Target, a phosphotransferase family enzyme from Clostridia: MKNFTGELPVRDKYFFIERYLEIMRIKKYDKVDAFKEYGDELWEKIKNLPRGYCHCDLYRGNIHQDSSGILRVMDFDTSCIAFPMYDVALFCNDTNWYNFEYDGYEKSKVRLEQFLKGYLKYYSLSREEIAAFYDMIAVYHFQLQATIMEVYGYDCVGVDYFDKQYDWLIKWKEQCKAMNKL

Starting design, a 72-residue minibinder: GRDFTREEVEEIVLALAEERGHELSAEELEAIIDAATRNSPNENMRQFYLYVTLRKAGMSDELIEEIMDALN

Co-folded model of the target and the binder:
């Protein structure tokens, strides 16, 4: 497949990390600096990974609310230049987004392993890219929530929602550190 | 993620809402059932849709937590 970048949006730190932080600042969330610290750390780990054609299925254009209030995903026109490993992570993520579950790490690992059996017949991913899978799950929490709040307005989540997400991300970071014996 | 039928979702949501005295319109209930049973390859997206839908129905944080726990 040819790398075609001329007309596609290129997703950057603003798309993946910074939009969420800006929303938190607008809502006057008191722990935004802790999110910034982790978001910057995540970005440093992924920023130099290979880029290429991606779908990024959770971009705003794939989400709309009909007149009855029902959310609908429109699977098209989200093509962008981003990290192919991010698309893999979105597909293979088997965590419980709302409530942290310790088995989410292993379930996602198993799903990734099964997916890669087929994927690697046609595409390559470096060891560094595959190792970033778990960090990409954390990046997804930043990107998904920013995207949804842009569609539904910043009050679509409750006041305590950011604290719940902070707790989720800290538990995830600690689990990933423990499982990665360096 | 669990696979619930539409009928199972309806039963769970109505039971939990009744326990907290929360009334649902037919439209609100249908939207919740649709969000909870949506066929999606991305469970995090489905879970977020469900959460936002429950908030749009005016549910308390406590009721939302119970429903999210029951349906995930």
């Amino acid at each position: 497949m040819k790398n075609f970048t001329g007309e596609l949006p290129v997703r950057d730190k603003y798309f993946f990390i910074e939009r969420y932080l800006e929303i938190m600042r607008i809502k006057k969330y008191d722990k935004v600096d802790a999110f910034k610290e982790y978001g910057d750390e995540l970005w440093e780990k992924i920023k130099n990974l290979p880029r290429g054609y991606c779908h990024c299925d959770l971009y705003r254009g794939n989400i709309h609310q009909d007149s009855s209030g029902i959310l609908r995903v429109m699977d098209f026109d989200t093509s962008c230049i981003a990290f192919p490993m991010y698309d893999v992570a979105l597909f293979c993520n088997d965590t419980n987004w709302y409530n942290f579950e310790y088995d989410g790490y292993e379930k996602s690992k198993v799903r990734l392993e099964q997916f890669l059996k087929g994927y690697l017949k046609y595409y390559s991913l470096s060891r560094e890219e595959i190792a970033a899978f778990y960090d990409m799950i954390a990046v997804y929490h930043f990107q998904l929530q920013a995207t949804i709040m842009e569609v539904y307005g910043y009050d679509c989540v409750g006041v305590d929602y950011f604290d719940k997400q902070y707790d989720w991300l800290i538990k995830w970071k600690e689990q990933c550190k423990a499982m990665n014996k360096l | 993620g669990r696979d619930f039928t539409r009928e199972e979702v309806e039963e769970i949501v109505l039971a939990l809402a009744e326990e907290r005295g929360h009334e649902l319109s037919a439209e609100e209930l249908e939207a919740i059932i649709d969000a909870a049973t949506r066929n999606s390859p991305n469970e995090n997206m489905r879970q977020f849709y469900l959460y936002v839908t429950l908030r749009k129905a005016g549910m308390s944080d406590e009721l939302i937590e119970e429903i999210m726990d029951a349906l995930n």

The site on the target combined aromatic and aliphatic side chains, including Trp97, Tyr98, Tyr140, Ile148 and Tyr161, with two loops offering backbone hydrogen bonds, around Thr95 and Cys156. The starting binder met it mainly through helix 3, from Asn44 to Arg55, with further contacts from the preceding loop and helix 4. All structures and binding effects here are model predictions, and experiments might show otherwise. Each variant was made from, and compared with, the current lead, meaning the best design so far.

R55L with M68V was flagged for a large predicted loss of affinity. Binder Arg55 had hydrogen-bonded to the backbone of target Asp155 and Cys156, while binder Met68 had rested against target Tyr98. The variant could not be placed reliably on the target. Leucine's side chain cannot donate hydrogen bonds and valine has less reach than methionine, so either substitution could have been responsible.

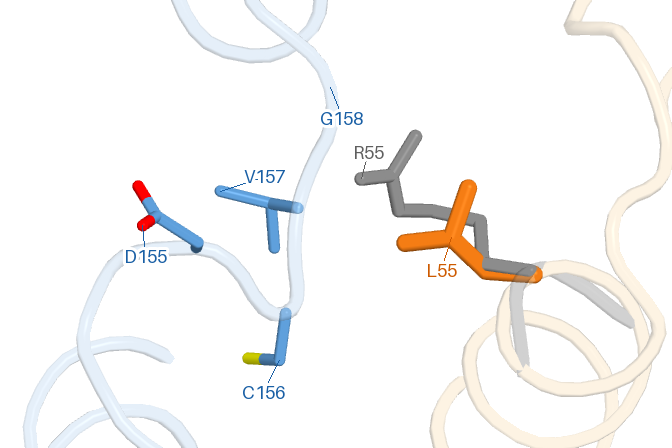
R55L laid onto the earlier design's pose beside target Asp155 to Gly158, with the old side chain gray, the new one orange and target residues blue. The close-ups each come from a single predicted structure, whose polar contacts are dashed; the description keeps to bonds found in a majority of the models.

With F48I and M68K, predicted binding suffered badly. Binder Phe48 had lain among target Trp97, Leu144, Gln145, Ile148 and Val157. No dependable binding mode emerged, but isoleucine may have fitted that space poorly, or lysine may have been a poor partner for target Tyr98.

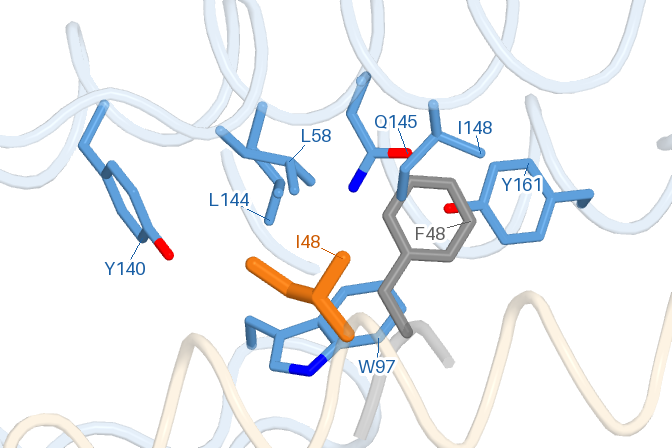
F48I among target Trp97, Leu144, Gln145 and Ile148.

In the model, M45L, Q47L, R55T and I64F together appeared to compromise binding severely. The binder's position became uncertain. Plausibly it missed the hydrogen bonds from its Gln47 to the backbone of target Trp97 and from its Arg55 to the target's Cys156 loop, although the four effects could not be separated.

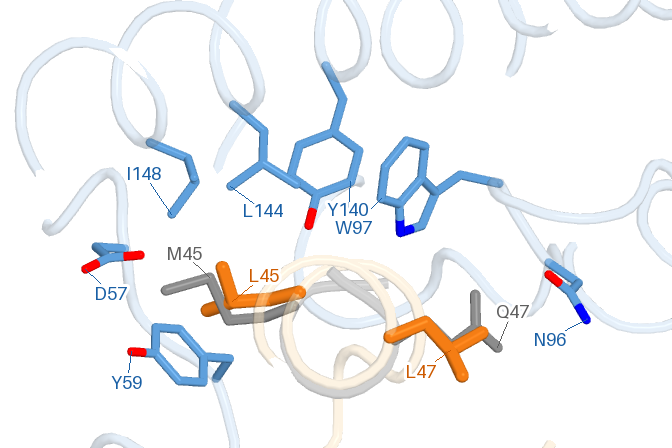
M45L and Q47L near target Tyr59, Asn96, Trp97 and Leu144.

Grafting E43R onto the current lead, still the starting design, improved its predicted grip. Binder Glu43 had lacked a steady partner, whereas arginine lay against target Asn96 and formed a salt bridge with target Glu101. That pairing apparently outweighed the nearby positive charge of target Lys107. Binder Asn42 also gained a hydrogen bond to the backbone of target Leu90, and binder Asn44 one to target Thr95. E43R was carried forward.

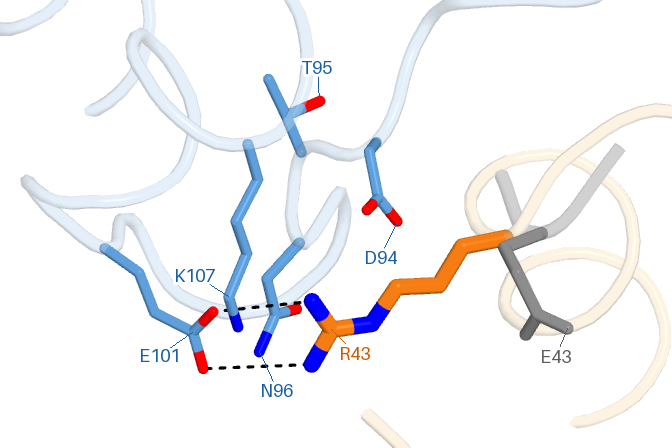
E43R with target Asn96, Glu101 and Lys107.

Computed binding under N72H was impaired. The binder's terminal residue had only grazed target Asn96, and histidine merely brushed that residue and target Glu101. Binder Arg43 gained a hydrogen bond to the backbone of target Asp94, while binder Asn42 lost packing against target Leu90. These small changes did not clearly explain the result.

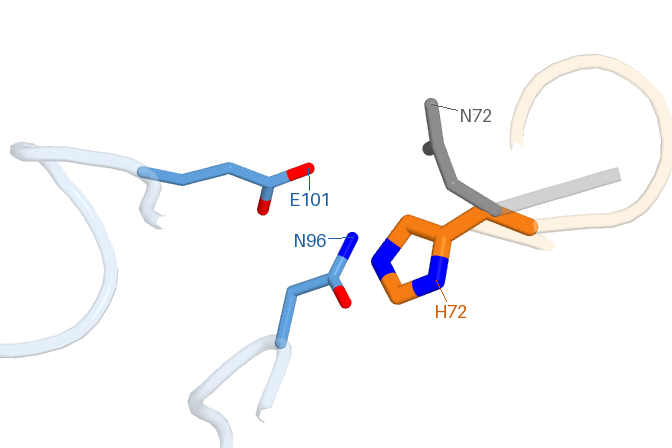
N72H beside target Asn96 and Glu101.

The expected effect of D3G, S40D, F48Y and R55K was much weaker binding. Binder Tyr48 reached the backbone of target Gly153 with a hydrogen bond, but binder Lys55 kept none of arginine's backbone bonds. The binder shifted, and its Asn42 lost contacts with target Leu90 and Tyr140. Extra contacts at one position seemingly could not offset losses at both ends of the helix.

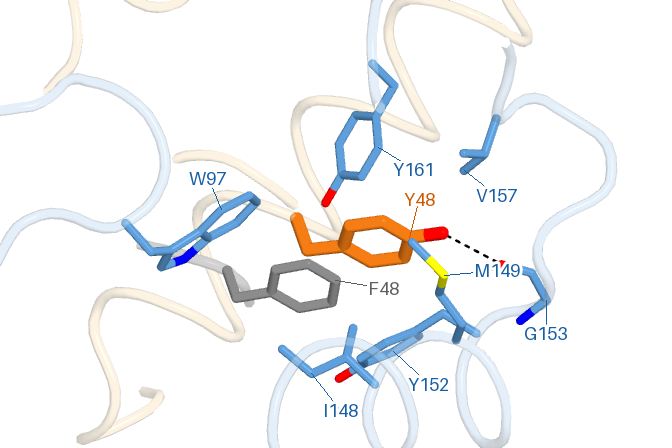
F48Y with target Trp97, Met149, Tyr152 and Gly153.

S40T, F48M, R55H and D69N were flagged for a predicted gain in affinity. Binder Met48 settled against target Trp97, Gln145 and Ile148, perhaps helped by its flexibility. Binder His55 retained a hydrogen bond to the backbone of target Cys156, and binder Asn69 bonded to target Asn99, which aspartate had scarcely reached. Binder Thr40 had no steady contact. No single substitution could be credited, and all four entered the current lead.

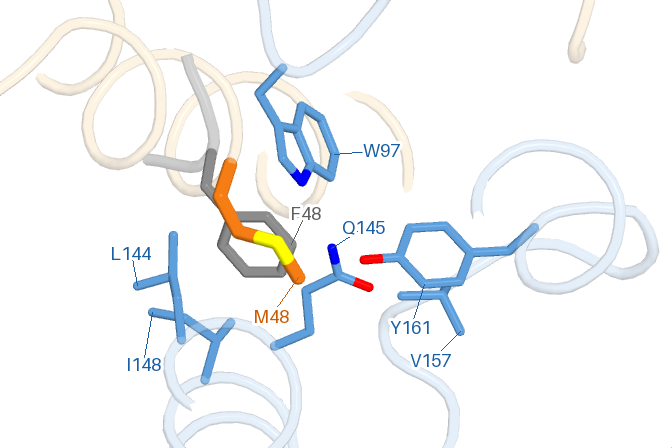
F48M among target Trp97, Gln145, Ile148 and Val157.

As for N42D, modelled binding suffered. The new aspartate kept a hydrogen bond to target Tyr140 and added one to target Asn93, but lost the bond to the backbone of target Leu90. An amide can donate to a backbone carbonyl and a carboxylate cannot, which probably favored asparagine here.

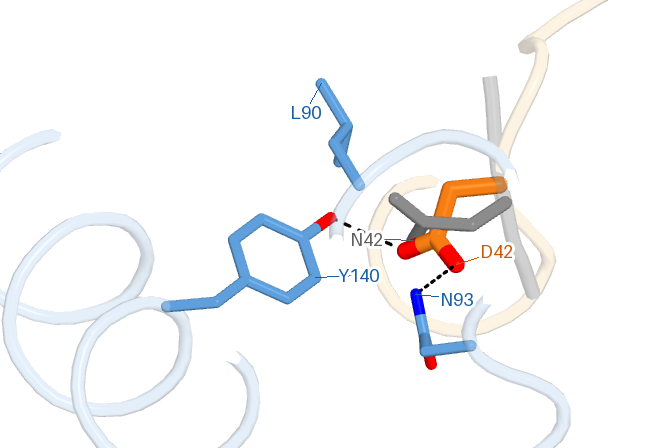
N42D with target Leu90, Asn93 and Tyr140.

By the calculation, P41Q, R46D, D61P and E65K appeared to weaken binding greatly. Binder Gln41 met target Arg60, and binder Pro61 removed a negative charge from beside target Asp160. However, the binder moved, breaking the hydrogen bonds from its Asn42 to target Leu90 and from its Asn44 to target Asn93. Its rigid Pro41 may have helped hold those neighbors in position.

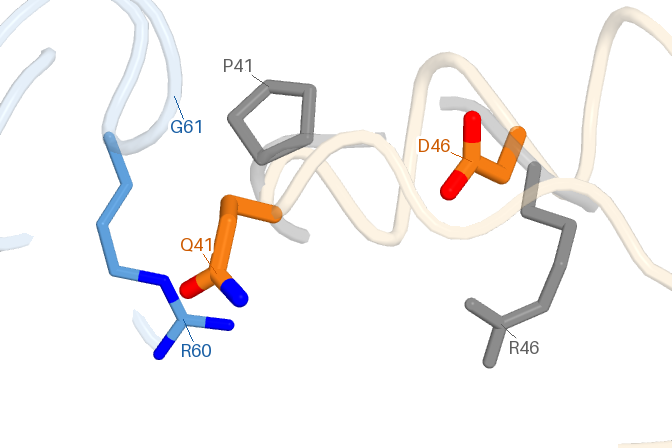
P41Q and R46D near target Arg60 and Gly61, with the old binder laid onto the new pose.

Introducing D3R, M48F, Y49I and D61P into the current lead loosened its predicted grip. Binder Phe48 touched more of the target than methionine had, but binder Ile49 exchanged tyrosine's contacts with target Ile148 and Tyr152 for one with target Tyr59. That exchange may have been costly, as may a proline in helix 4. Binder residue 3 still had no steady partner.

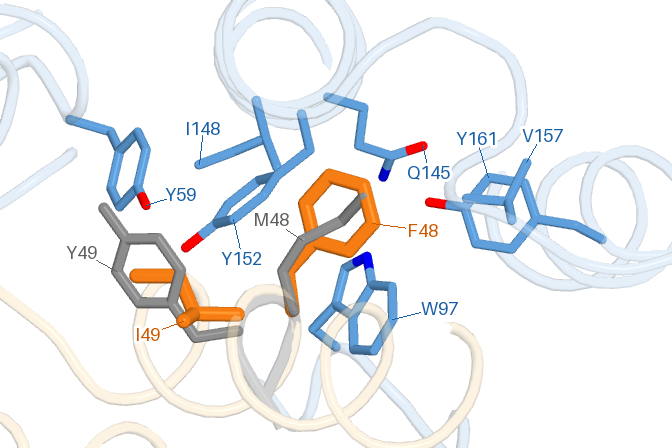
M48F and Y49I with target Tyr59, Trp97, Ile148 and Tyr152.

Predicted binding under Y49L and T53M was improved. Binder Leu49 reached target Tyr59 while keeping both Ile148 and Tyr152, and binder Met53 leaned on target Tyr152 where threonine had made no lasting contact. Together they probably extended the hydrophobic face of helix 3. Binder His55 also moved its backbone bonding from target Cys156 to Asp155 and Val157. Both substitutions were kept.

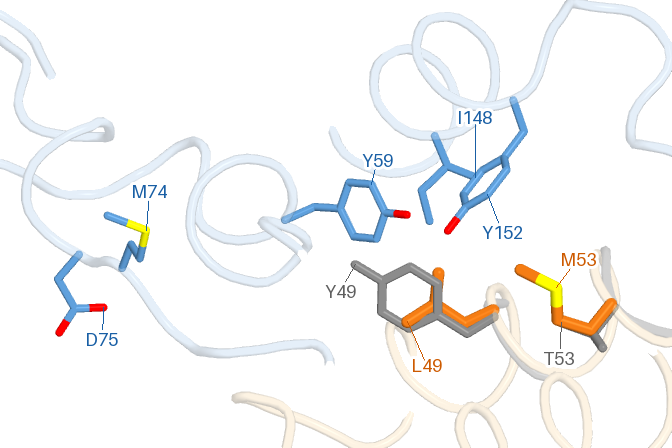
Y49L and T53M with target Tyr59, Ile148 and Tyr152.

The computed effect of M45Q with V52M was weaker binding. Binder Gln45 lost methionine's contact with target Leu58 and put a polar group in nonpolar surroundings. Binder Met52 reached target Ile148, Met149 and Val157, but neighboring binder Tyr51 lost its hold on target Val157 and Gly158, suggesting crowding.

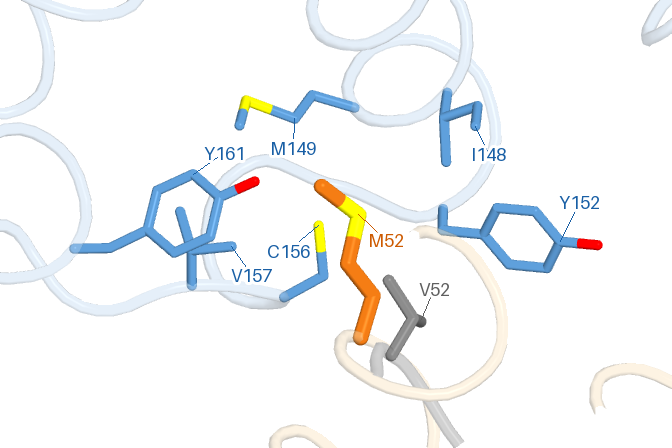
V52M among target Ile148, Met149, Cys156 and Val157.

M48V with Y51R was flagged for a steep fall in predicted affinity. Binder Tyr51 had nestled among target Trp97, Tyr98, Val157 and Tyr161 and hydrogen-bonded to the backbone of target Gly158. The variant gave no trustworthy complex. Replacing that ring with a charge while shortening binder residue 48 probably undermined the packing around target Trp97.

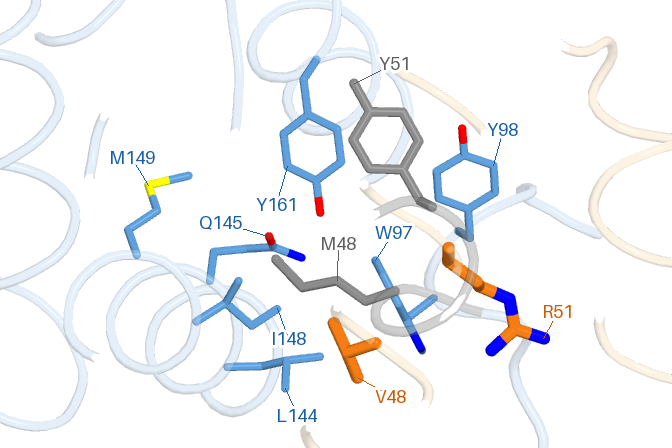
Y51R and M48V with target Trp97, Tyr98, Ile148 and Tyr161.

With M48K and Y51M, modelled binding suffered heavily. Again the binder's placement was unreliable, so the new contacts were unknown. Lysine would have brought a charge into a largely hydrophobic patch, and methionine lacked both the ring and the hydroxyl of binder Tyr51.

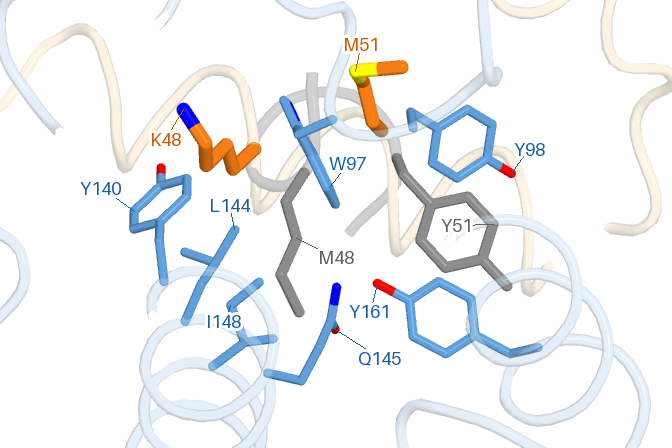
M48K and Y51M with target Trp97, Tyr98, Leu144 and Ile148.

In the prediction, N44W with Y51M appeared to compromise binding severely. Binder Trp44 touched a broad surface, including target Ile137, His141 and Trp168, but gave up asparagine's hydrogen bond to target Asn93. Binder Met51 kept tyrosine's packing partners without its bond to target Gly158. Added bulk apparently did not make up for specific polar contacts.

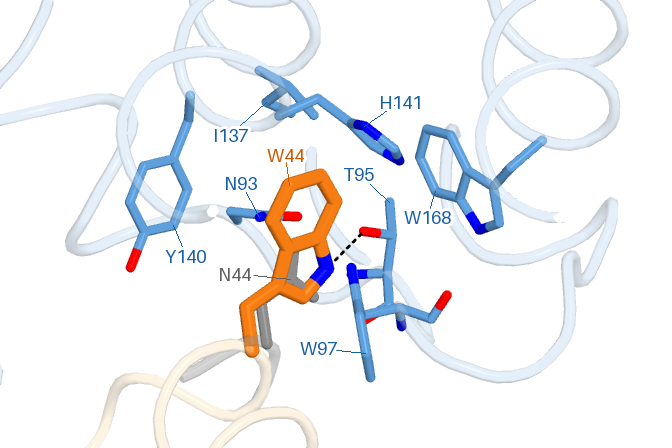
N44W among target Asn93, Thr95, Trp97, Tyr140 and Trp168.

Adding N44L and E65S to the current lead loosened its computed grip. Binder Leu44, similar in size to asparagine, still lay against target Trp97 and Tyr140 but made no hydrogen bonds to target Asn93 or Thr95. Binder Arg43 also lost its salt bridge to target Glu101. These losses likely outweighed the closer contact of binder Ser65 with target Tyr98.

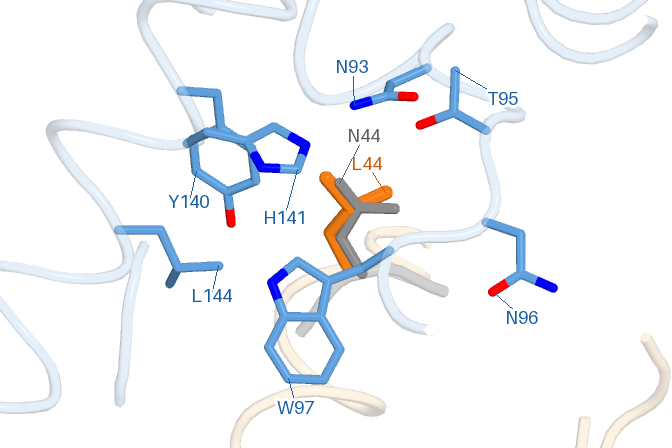
N44L with target Asn93, Thr95, Trp97 and Tyr140.

The expected effect of V52H was far weaker binding. Histidine kept valine's contacts with target Tyr152 and Cys156 and even added a hydrogen bond to the latter's backbone. Farther away, however, binder Pro41 left target Leu58 and Phe91, and binder Asn42 lost its bond to target Leu90. The larger side chain may have levered that end of the interface away.

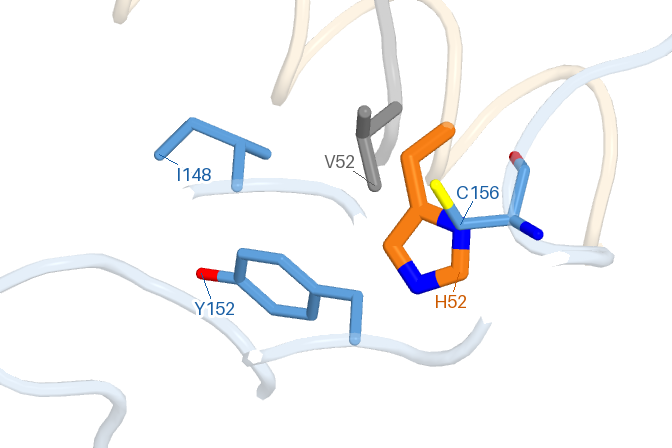
V52H beside target Ile148, Tyr152 and Cys156.

The best design overall carried S40T, E43R, F48M, Y49L, T53M, R55H and D69N. It was predicted to bind far better than the start, with a confidently modelled interface.

Final design: GRDFTREEVEEIVLALAEERGHELSAEELEAIIDAATRNTPNRNMRQMLLYVMLHKAGMSDELIEEIMNALN

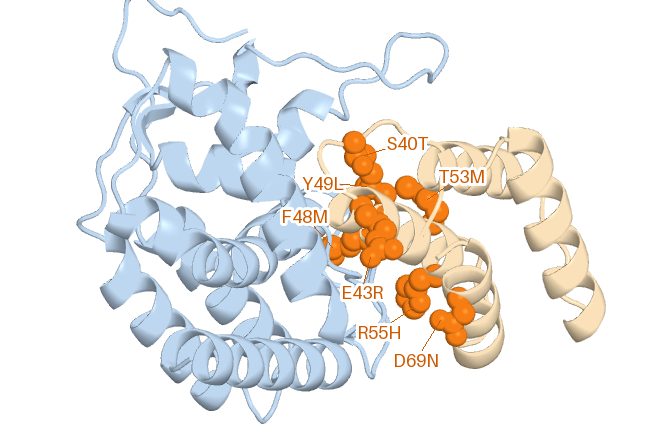
The whole final complex, with the target pale blue, the binder pale orange and side chains that differ from the start as orange spheres.

The predictions favored a binder helix with a hydrophobic middle and hydrogen bonds at both ends. At one end, binder Asn42 and Asn44 supplied amides for target Leu90, Asn93, Thr95 and Tyr140, while binder Arg43, the only gain isolated by a single substitution, paired with target Glu101. In the middle, binder Met45, Met48, Leu49, Val52 and Met53 offered nonaromatic, nonpolar side chains to the surface around target Tyr59, Ile148 and Tyr152. Binder Gln47 and Tyr51 combined packing against target Trp97 with backbone hydrogen bonds. At the other end, binder His55 bonded to the backbone of the target's Cys156 loop, and on helix 4 binder Asn69 engaged target Asn99.

The predictions disfavored a carboxylate at binder position 42 and larger side chains at 52. On the less certain evidence of combined substitutions, they also disfavored hydrophobic residues at 44, charged or beta-branched residues at 48, replacing tyrosine at 51, losing the backbone bonds from 55, and proline at 61. Above all, they favored adding contacts only where the hydrogen bonding at both ends of the helix survived.